Designing an antibody against a DUF4258 protein

An arginine projects from a helix of our target, and three aspartates of the starting antibody gather around its positive charge. The target is a DUF4258 domain-containing protein from Actinomycetota, and the binder is an antibody Fv. Every structure and binding effect here is computed; nothing has been measured.

The target sequence: MVFVLERIHARHPELRAEDVAHAWEHAIVSAARSDARPFEYLAVGYDARGRLIEMVGRANENGDWVIWHAFTPPTPKARRELGLE

The starting antibody, numbered sequentially along each chain: VH: EVQLQESGPSLVKPSQTLSLTCSVTGDSITSDDWSWIRKFPGNKLEYMGYITLRGYTVYHPSLKSRISITRDTSKNQYYLQLNSVTTEDTATYYCASYDGDVWGAGTTVTVSS VL: DIVLTQSPATLSVTPGDSVSLSCRASQSVIGVLHWYQQKSHESPRLLIKYADSRLSGIPSRFSGSGSGTDFTLSINSVETEDFGMYFCQQDVTSPYTFGGGTKLEIK

In silico complex, binder last:
Amino acid sequence: MVFVLERIHARHPELRAEDVAHAWEHAIVSAARSDARPFEYLAVGYDARGRLIEMVGRANENGDWVIWHAFTPPTPKARRELGLE
Amino acid sequence: EVQLQESGPSLVKPSQTLSLTCSVTGDSITSDDWSWIRKFPGNKLEYMGYITLRGYTVYHPSLKSRISITRDTSKNQYYLQLNSVTTEDTATYYCASYDGDVWGAGTTVTVSS
Amino acid sequence: DIVLTQSPATLSVTPGDSVSLSCRASQSVIGVLHWYQQKSHESPRLLIKYADSRLSGIPSRFSGSGSGTDFTLSINSVETEDFGMYFCQQDVTSPYTFGGGTKLEIK
Repeated sequence: MVFVLERIHARHPELRAEDVAHAWEHAIVSAARSDARPFEYLAVGYDARGRLIEMVGRANENGDWVIWHAFTPPTPKARRELGLE
Repeated sequence: EVQLQESGPSLVKPSQTLSLTCSVTGDSITSDDWSWIRKFPGNKLEYMGYITLRGYTVYHPSLKSRISITRDTSKNQYYLQLNSVTTEDTATYYCASYDGDVWGAGTTVTVSS
Repeated sequence: DIVLTQSPATLSVTPGDSVSLSCRASQSVIGVLHWYQQKSHESPRLLIKYADSRLSGIPSRFSGSGSGTDFTLSINSVETEDFGMYFCQQDVTSPYTFGGGTKLEIK
């Protein structure tokens, strides 16, 4: 399962949980960020409306994903980290 | 380095409004979300609410009728207002970054006649 | 509201002992469970985010585990500076809640 935290919508009313979940499941690029296990992942993907969304999340011990950060369009920092432009 | 500092009165009378200020240095308050948390006598912590980087607020439902969290971006400060206090609002009040990695030192507020 | 129940309420140990602190959630928090330490006259200090991700600067003797409803903070070989209160906290669903705390004290 992909769980998208409520905070994302509180910060960004234009982003619904389903938009972020779709973008995560269709990520075009991702990279591990954390020095320690389990790894945090930065990812970029398209939602169903064609917006490119940056996201941060991780898998839990039971294999579910938790996404706690999302933003659109991806920030310059996220692009550099992912090797985009 | 981000630093937070609470300020405000240490004594408030019942039925009055408790007003606290959090001064933020080292980052703009529009870059993050910011919280108010209180610790009651007996080591019980309560998450009161937060204000988002765009100025939206989320409150603990039991406080919603009497709490207000606001900010002044030009002063880089955010505020807690708690109306109609009782002795049960006696606590140490903390401001903190939403993620909990930076906290103020806390300010103890006593509600007493 | 999600109730976080910490046990034991007090844990008396000698420096060098290894200990485990429990946090049980009344419903699944899907691993969105954080651990704080609070020493006397100090602000809370975040140790672990998302059940098991230790923050930079936190000693490796601290580790966390769990998912769903049952979570554990482990301290391998307690040091004298570790005595104080430990709280778990969830921010998956409003209202965000803390556990009642575990006091770690010298025997």

That arginine is target R7, and its partners are heavy-chain D32, D33 and D99. The heavy chain also covers target A10, R11, P13 and E14, while the light chain meets target F3, L5, R58, V66 and W68. Each design is built on the best so far, the baseline, and compared with it.

What happens with heavy-chain L53K + light-chain S94A, where the leucine rests against target R11 and the serine grazes target E6? Computed binding goes down. The alanine still only grazes E6, but the lysine puts a positive charge beside R11, so repulsion is a plausible cause.

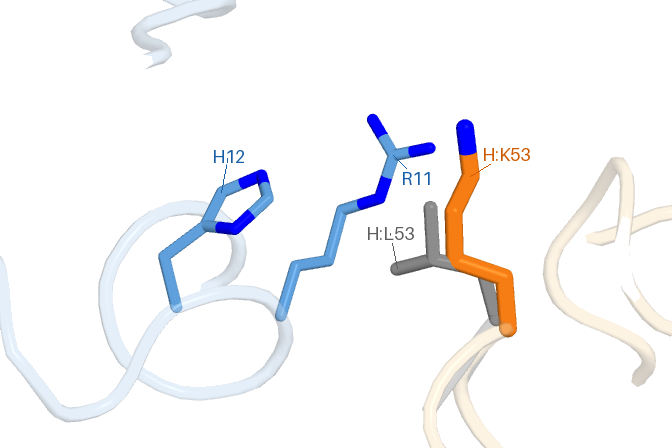
Heavy-chain L53K, with the old side chain in gray, the new one in orange, and target R11 and H12 in blue. In every panel, a dashed line is a polar contact in that particular model; the text goes by what most predictions agree on, which may be fewer bonds.

Heavy-chain Y56 lies against target P13, and light-chain S94 is at the fringe of target E6. What of heavy-chain Y56F + light-chain S94K? The design scores level with the baseline, which stays. Phenylalanine keeps the proline contact, suggesting that the hydroxyl is dispensable, and lysine hardly engages E6 despite its opposite charge.

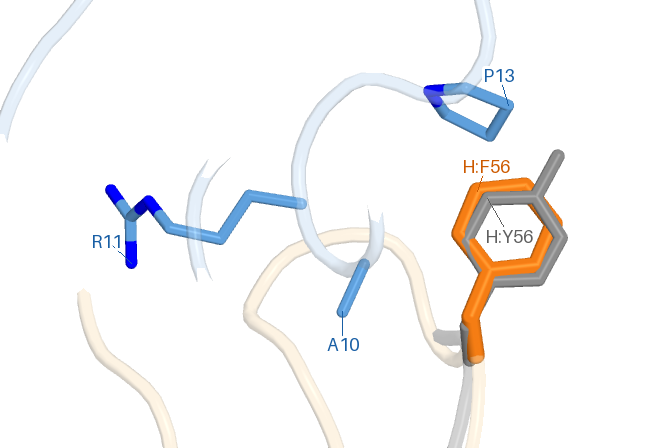
Heavy-chain Y56F beside target A10, R11 and P13.

Heavy-chain Y98 leans on target R7; light-chain I30 touches target F3 and V66 and makes a backbone hydrogen bond to N60. How does heavy-chain Y98L + light-chain I30Y fare? Predicted binding is about unchanged, and neither substitution is kept. The pose shifts, leaving the leucine on target R11 and the new tyrosine on V66. Heavy-chain D33 loses both its salt bridges, while light-chain Y50 and D91 pick up target R7, so losses and gains may cancel.

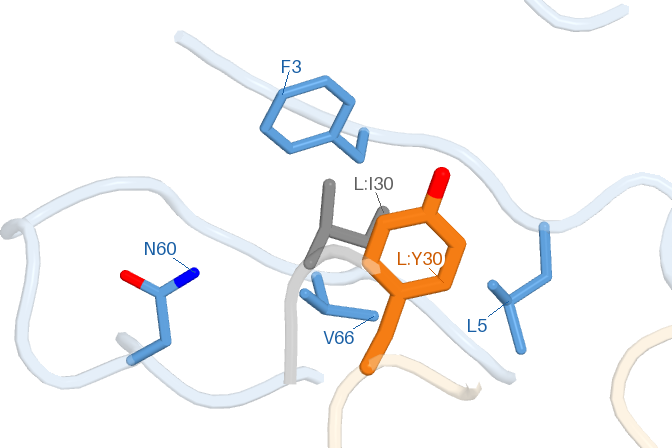
Light-chain I30Y among target F3, L5, N60 and V66.

What about heavy-chain L53Y + light-chain V92Y, replacing the leucine on target R11 and a valine that scarcely reaches target L5 and E6? This is a predicted gain, and it becomes the baseline. Heavy-chain Y53 spans target R11 and H12, and light-chain Y92 reaches target F3. Hydrogen bonds form from heavy-chain R54 to the target R11 backbone and from light-chain T93 to target E6, though the one to N60 goes. The larger rings probably cover more surface, but we cannot divide the credit.

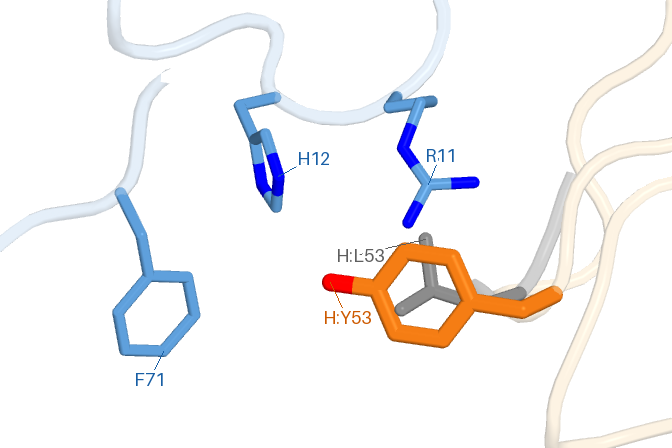
Heavy-chain L53Y beside target R11, H12 and F71.

Light-chain D52 forms a salt bridge with target R58 while sitting near the like charge of target E61, and light-chain T93 has its bond to E6. Where does light-chain D52E + T93H take us? It is predicted to weaken binding. Both new residues keep those contacts, but light-chain G66 loses a backbone hydrogen bond to target E61. Perhaps the longer acid is harder to accommodate there.

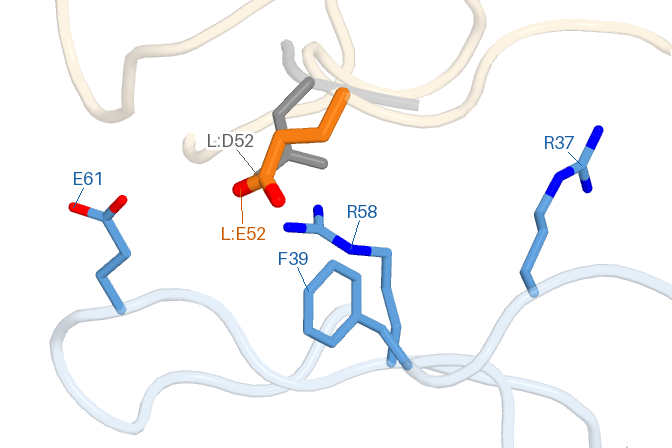
Light-chain D52E with target R37, F39, R58 and E61.

And light-chain I30V + T93K, which changes the isoleucine on target F3 and V66 and the threonine bonded to target E6? Computed binding goes up, and both substitutions join the baseline. Valine retains both hydrophobic contacts, while lysine gives up the hydrogen bond and merely brushes E6. The contacts do not explain this gain.

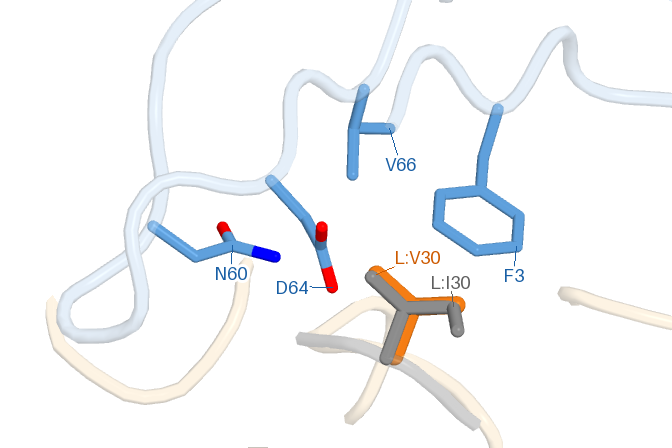
Light-chain I30V among target F3, N60, D64 and V66.

Heavy-chain Y53 covers target R11 and H12, and light-chain G31 just reaches target N60. What would you expect from heavy-chain Y53D + light-chain G31R? The predicted loss is large. The aspartate does form a salt bridge with R11, and the arginine lies against N60, but it also approaches positively charged target R58. That repulsion, possibly with the loss of hydrophobic contact at heavy-chain 53, may outweigh the new bridge.

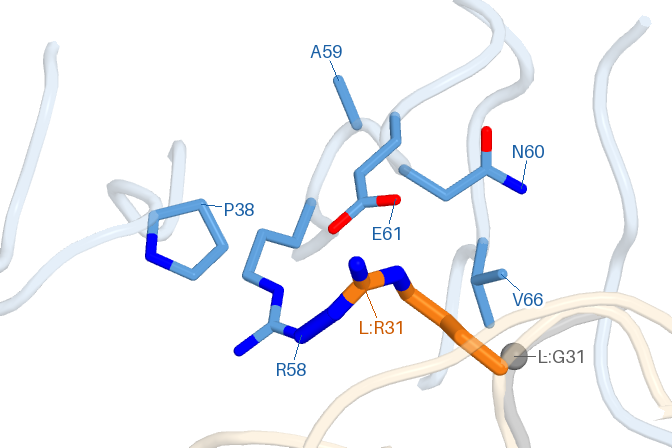
Light-chain G31R near target R58, N60 and E61.

How about heavy-chain Y53L + light-chain K93T, returning the tyrosine on target R11 and H12 and the lysine near target E6 to their starting identities? Computed binding holds about steady, and the baseline stands. Leucine contacts only R11, threonine regains its bond to E6, and light-chain V30 slips off target V66. Either these changes offset each other or none matters much.

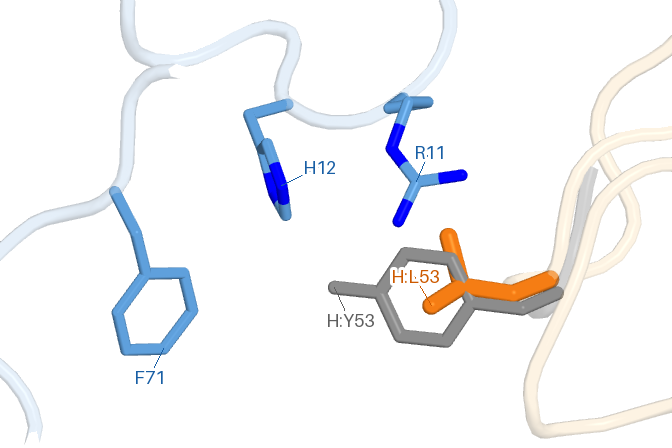
Heavy-chain Y53L beside target R11, H12 and F71.

Light-chain V30 sits on target F3 and V66, and light-chain Y92 now touches both target F3 and L5. What follows from reverting them with light-chain V30I + Y92V? The design scores below the baseline. Isoleucine keeps the same partners, but valine at 92 only skims target L5 and E6. Lost aromatic packing is a reasonable explanation, although the two substitutions are not separated.

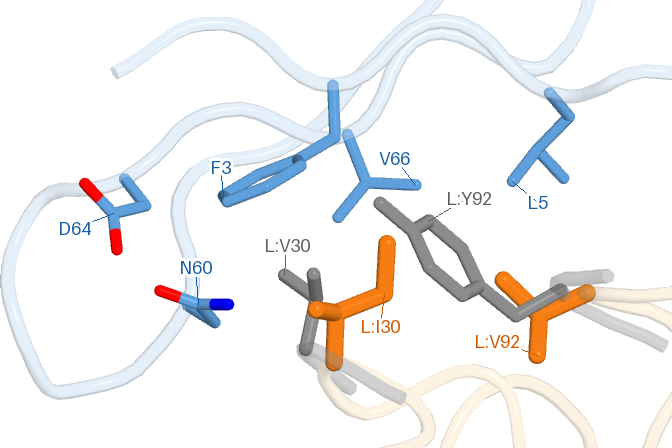
Light-chain V30I + Y92V with target F3, L5, N60, D64 and V66.

What does light-chain V32I + Y92D do, given that the valine contacts target L5 and V66, and the tyrosine target F3 and L5? Computed binding falls sharply. Isoleucine meets target L5 and R7, the aspartate finds no stable partner, and the pose moves. New contacts appear elsewhere, but heavy-chain D32 and D33 lose their salt bridges to R7. A charge facing hydrophobic residues, extra bulk at 32, or both may displace the antibody.

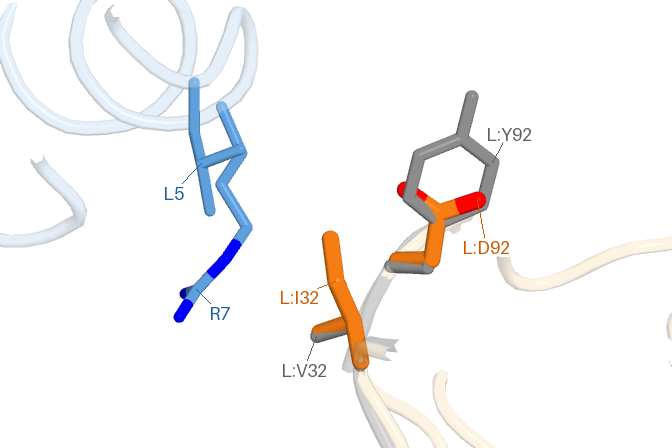
Light-chain V32I + Y92D near target L5 and R7, with the old binder laid onto the new pose.

Heavy-chain D33 pairs with target R7 and R11, while light-chain Y50 rests on target W68 and makes a backbone hydrogen bond to R58. What comes of heavy-chain D33Q + light-chain Y50G? It is predicted to weaken binding greatly. No reliable pose emerges, so we have no new contacts to read. Glutamine lacks the charge and glycine the ring, which could loosen both chains at once.

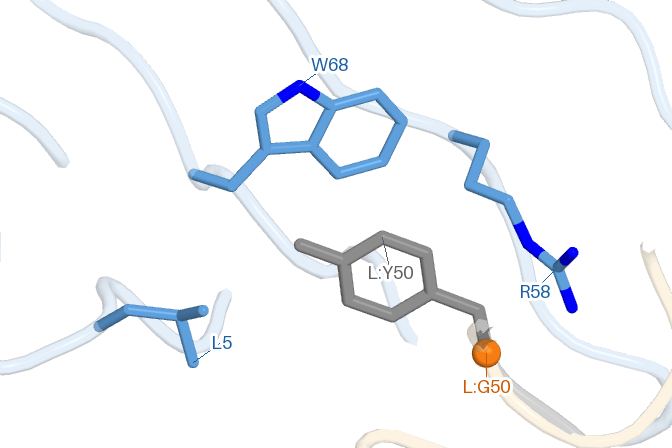
Light-chain Y50G near target L5, R58 and W68, with the variant laid onto the earlier pose.

Take light-chain V32N + D52Y, where the valine touches target L5 and V66 and the aspartate touches target P38 and pairs with R58. Which way does it go? It scores far below the baseline, and the antibody cannot be placed with confidence. A polar amide probably suits the hydrophobic patch poorly, and tyrosine cannot supply the salt bridge.

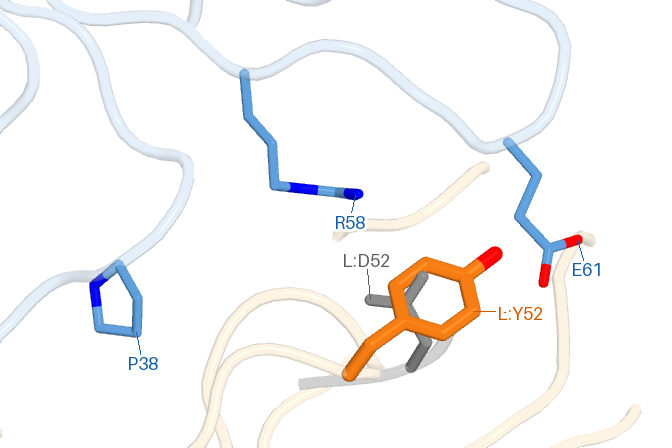
Light-chain D52Y beside target P38, R58 and E61.

What of heavy-chain Y50P + light-chain Y96F, where the first tyrosine lies on target A10 and the second brushes target E6 and R7? We get a large predicted loss and an uncertain pose. Proline removes a ring and constrains the backbone, so it may distort the loop that follows, though the missing light-chain hydroxyl could also matter.

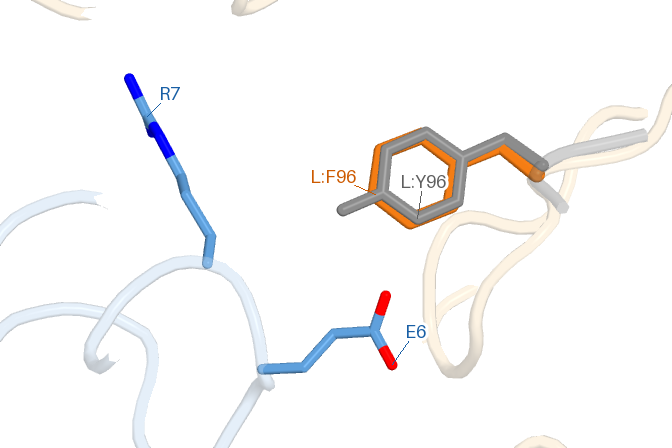
Light-chain Y96F near target E6 and R7, with the variant laid onto the earlier pose.

Heavy-chain R54 pairs with target E14 and bonds to the target R11 backbone, and heavy-chain Y98 flanks target R7. How does heavy-chain R54E + Y98Q compare? Computed binding drops. Glutamate loses both interactions and hardly reaches R11. Glutamine hydrogen-bonds to R7, but heavy-chain D32 and D99 lose their salt bridges to it. One new bond apparently cannot replace that charge network.

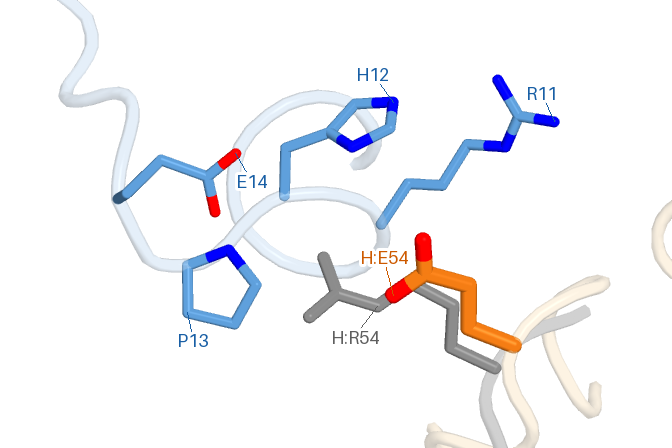
Heavy-chain R54E with target R11, H12, P13 and E14.

What about heavy-chain Y53L + light-chain S53A, changing the tyrosine on target R11 and H12 and a serine hydrogen-bonded to target R58? There is little predicted change, so the baseline remains. Leucine keeps R11, and alanine settles against target P38. The H12 contact and the serine's bond seem dispensable, unless the new packing compensates.

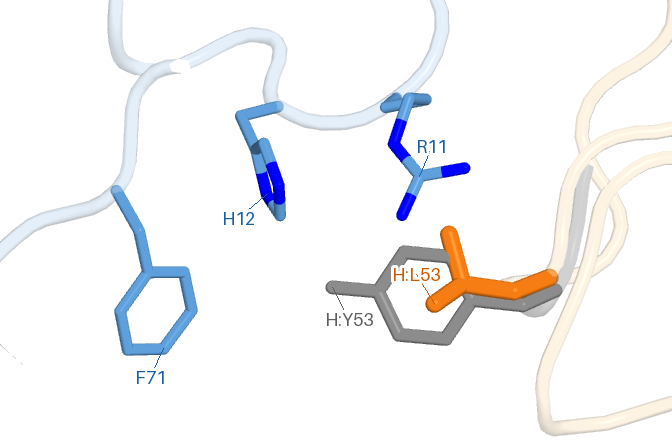
Heavy-chain Y53L with target R11, H12 and F71.

Heavy-chain D99 forms a salt bridge with target R7, and light-chain Y92 covers target F3 and L5. Where does heavy-chain D99Y + light-chain Y92R land? It scores below the baseline. The new tyrosine makes no lasting target contact, and the arginine only grazes F3, L5 and E6. Both the missing bridge and the thinner packing may contribute.

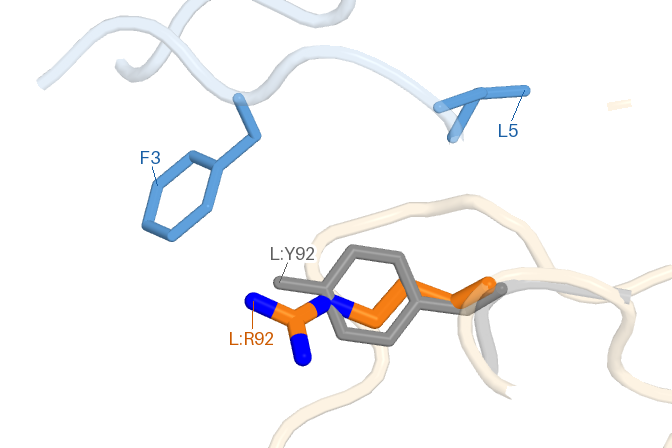
Light-chain Y92R beside target F3 and L5.

The best design overall carries heavy-chain L53Y with light-chain I30V + V92Y + T93K. It is predicted to bind better than the start, and its interface is modelled with confidence.

Its sequence: VH: EVQLQESGPSLVKPSQTLSLTCSVTGDSITSDDWSWIRKFPGNKLEYMGYITYRGYTVYHPSLKSRISITRDTSKNQYYLQLNSVTTEDTATYYCASYDGDVWGAGTTVTVSS VL: DIVLTQSPATLSVTPGDSVSLSCRASQSVVGVLHWYQQKSHESPRLLIKYADSRLSGIPSRFSGSGSGTDFTLSINSVETEDFGMYFCQQDYKSPYTFGGGTKLEIK

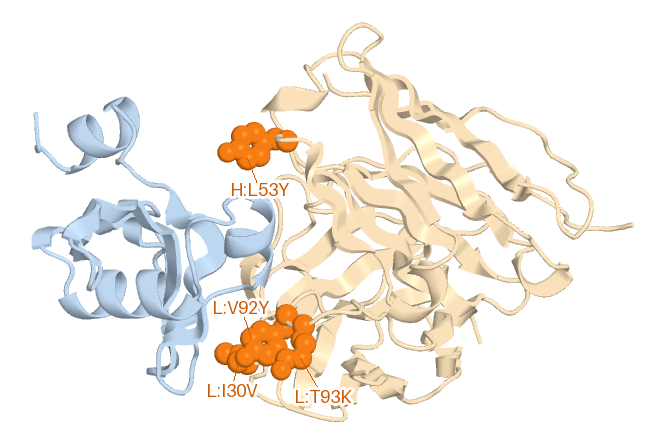
The whole final complex, with the target in pale blue, the binder in pale orange, and side chains that differ from the start as orange spheres.

So what does this target want? Because the substitutions come in pairs, single positions are a matter of inference. The predictions favor acids at heavy-chain 32, 33 and 99 around target R7, with D33 also reaching R11, and an arginine at heavy-chain 54 facing target E14. Heavy-chain 53 accepts tyrosine or leucine against target R11, and heavy-chain 56 tyrosine or phenylalanine against target P13.

On the light chain, they favor valines at 30 and 32 and tyrosine at 92 over target F3, L5 and V66, tyrosine at 50 on target W68, and aspartate at 52 beside target R58. Light-chain 53 and 94 look more forgiving. The predictions argue against positive charge next to target R11 or R58, either charge at heavy-chain 53 or light-chain 92, a polar residue at light-chain 32, and proline at heavy-chain 50.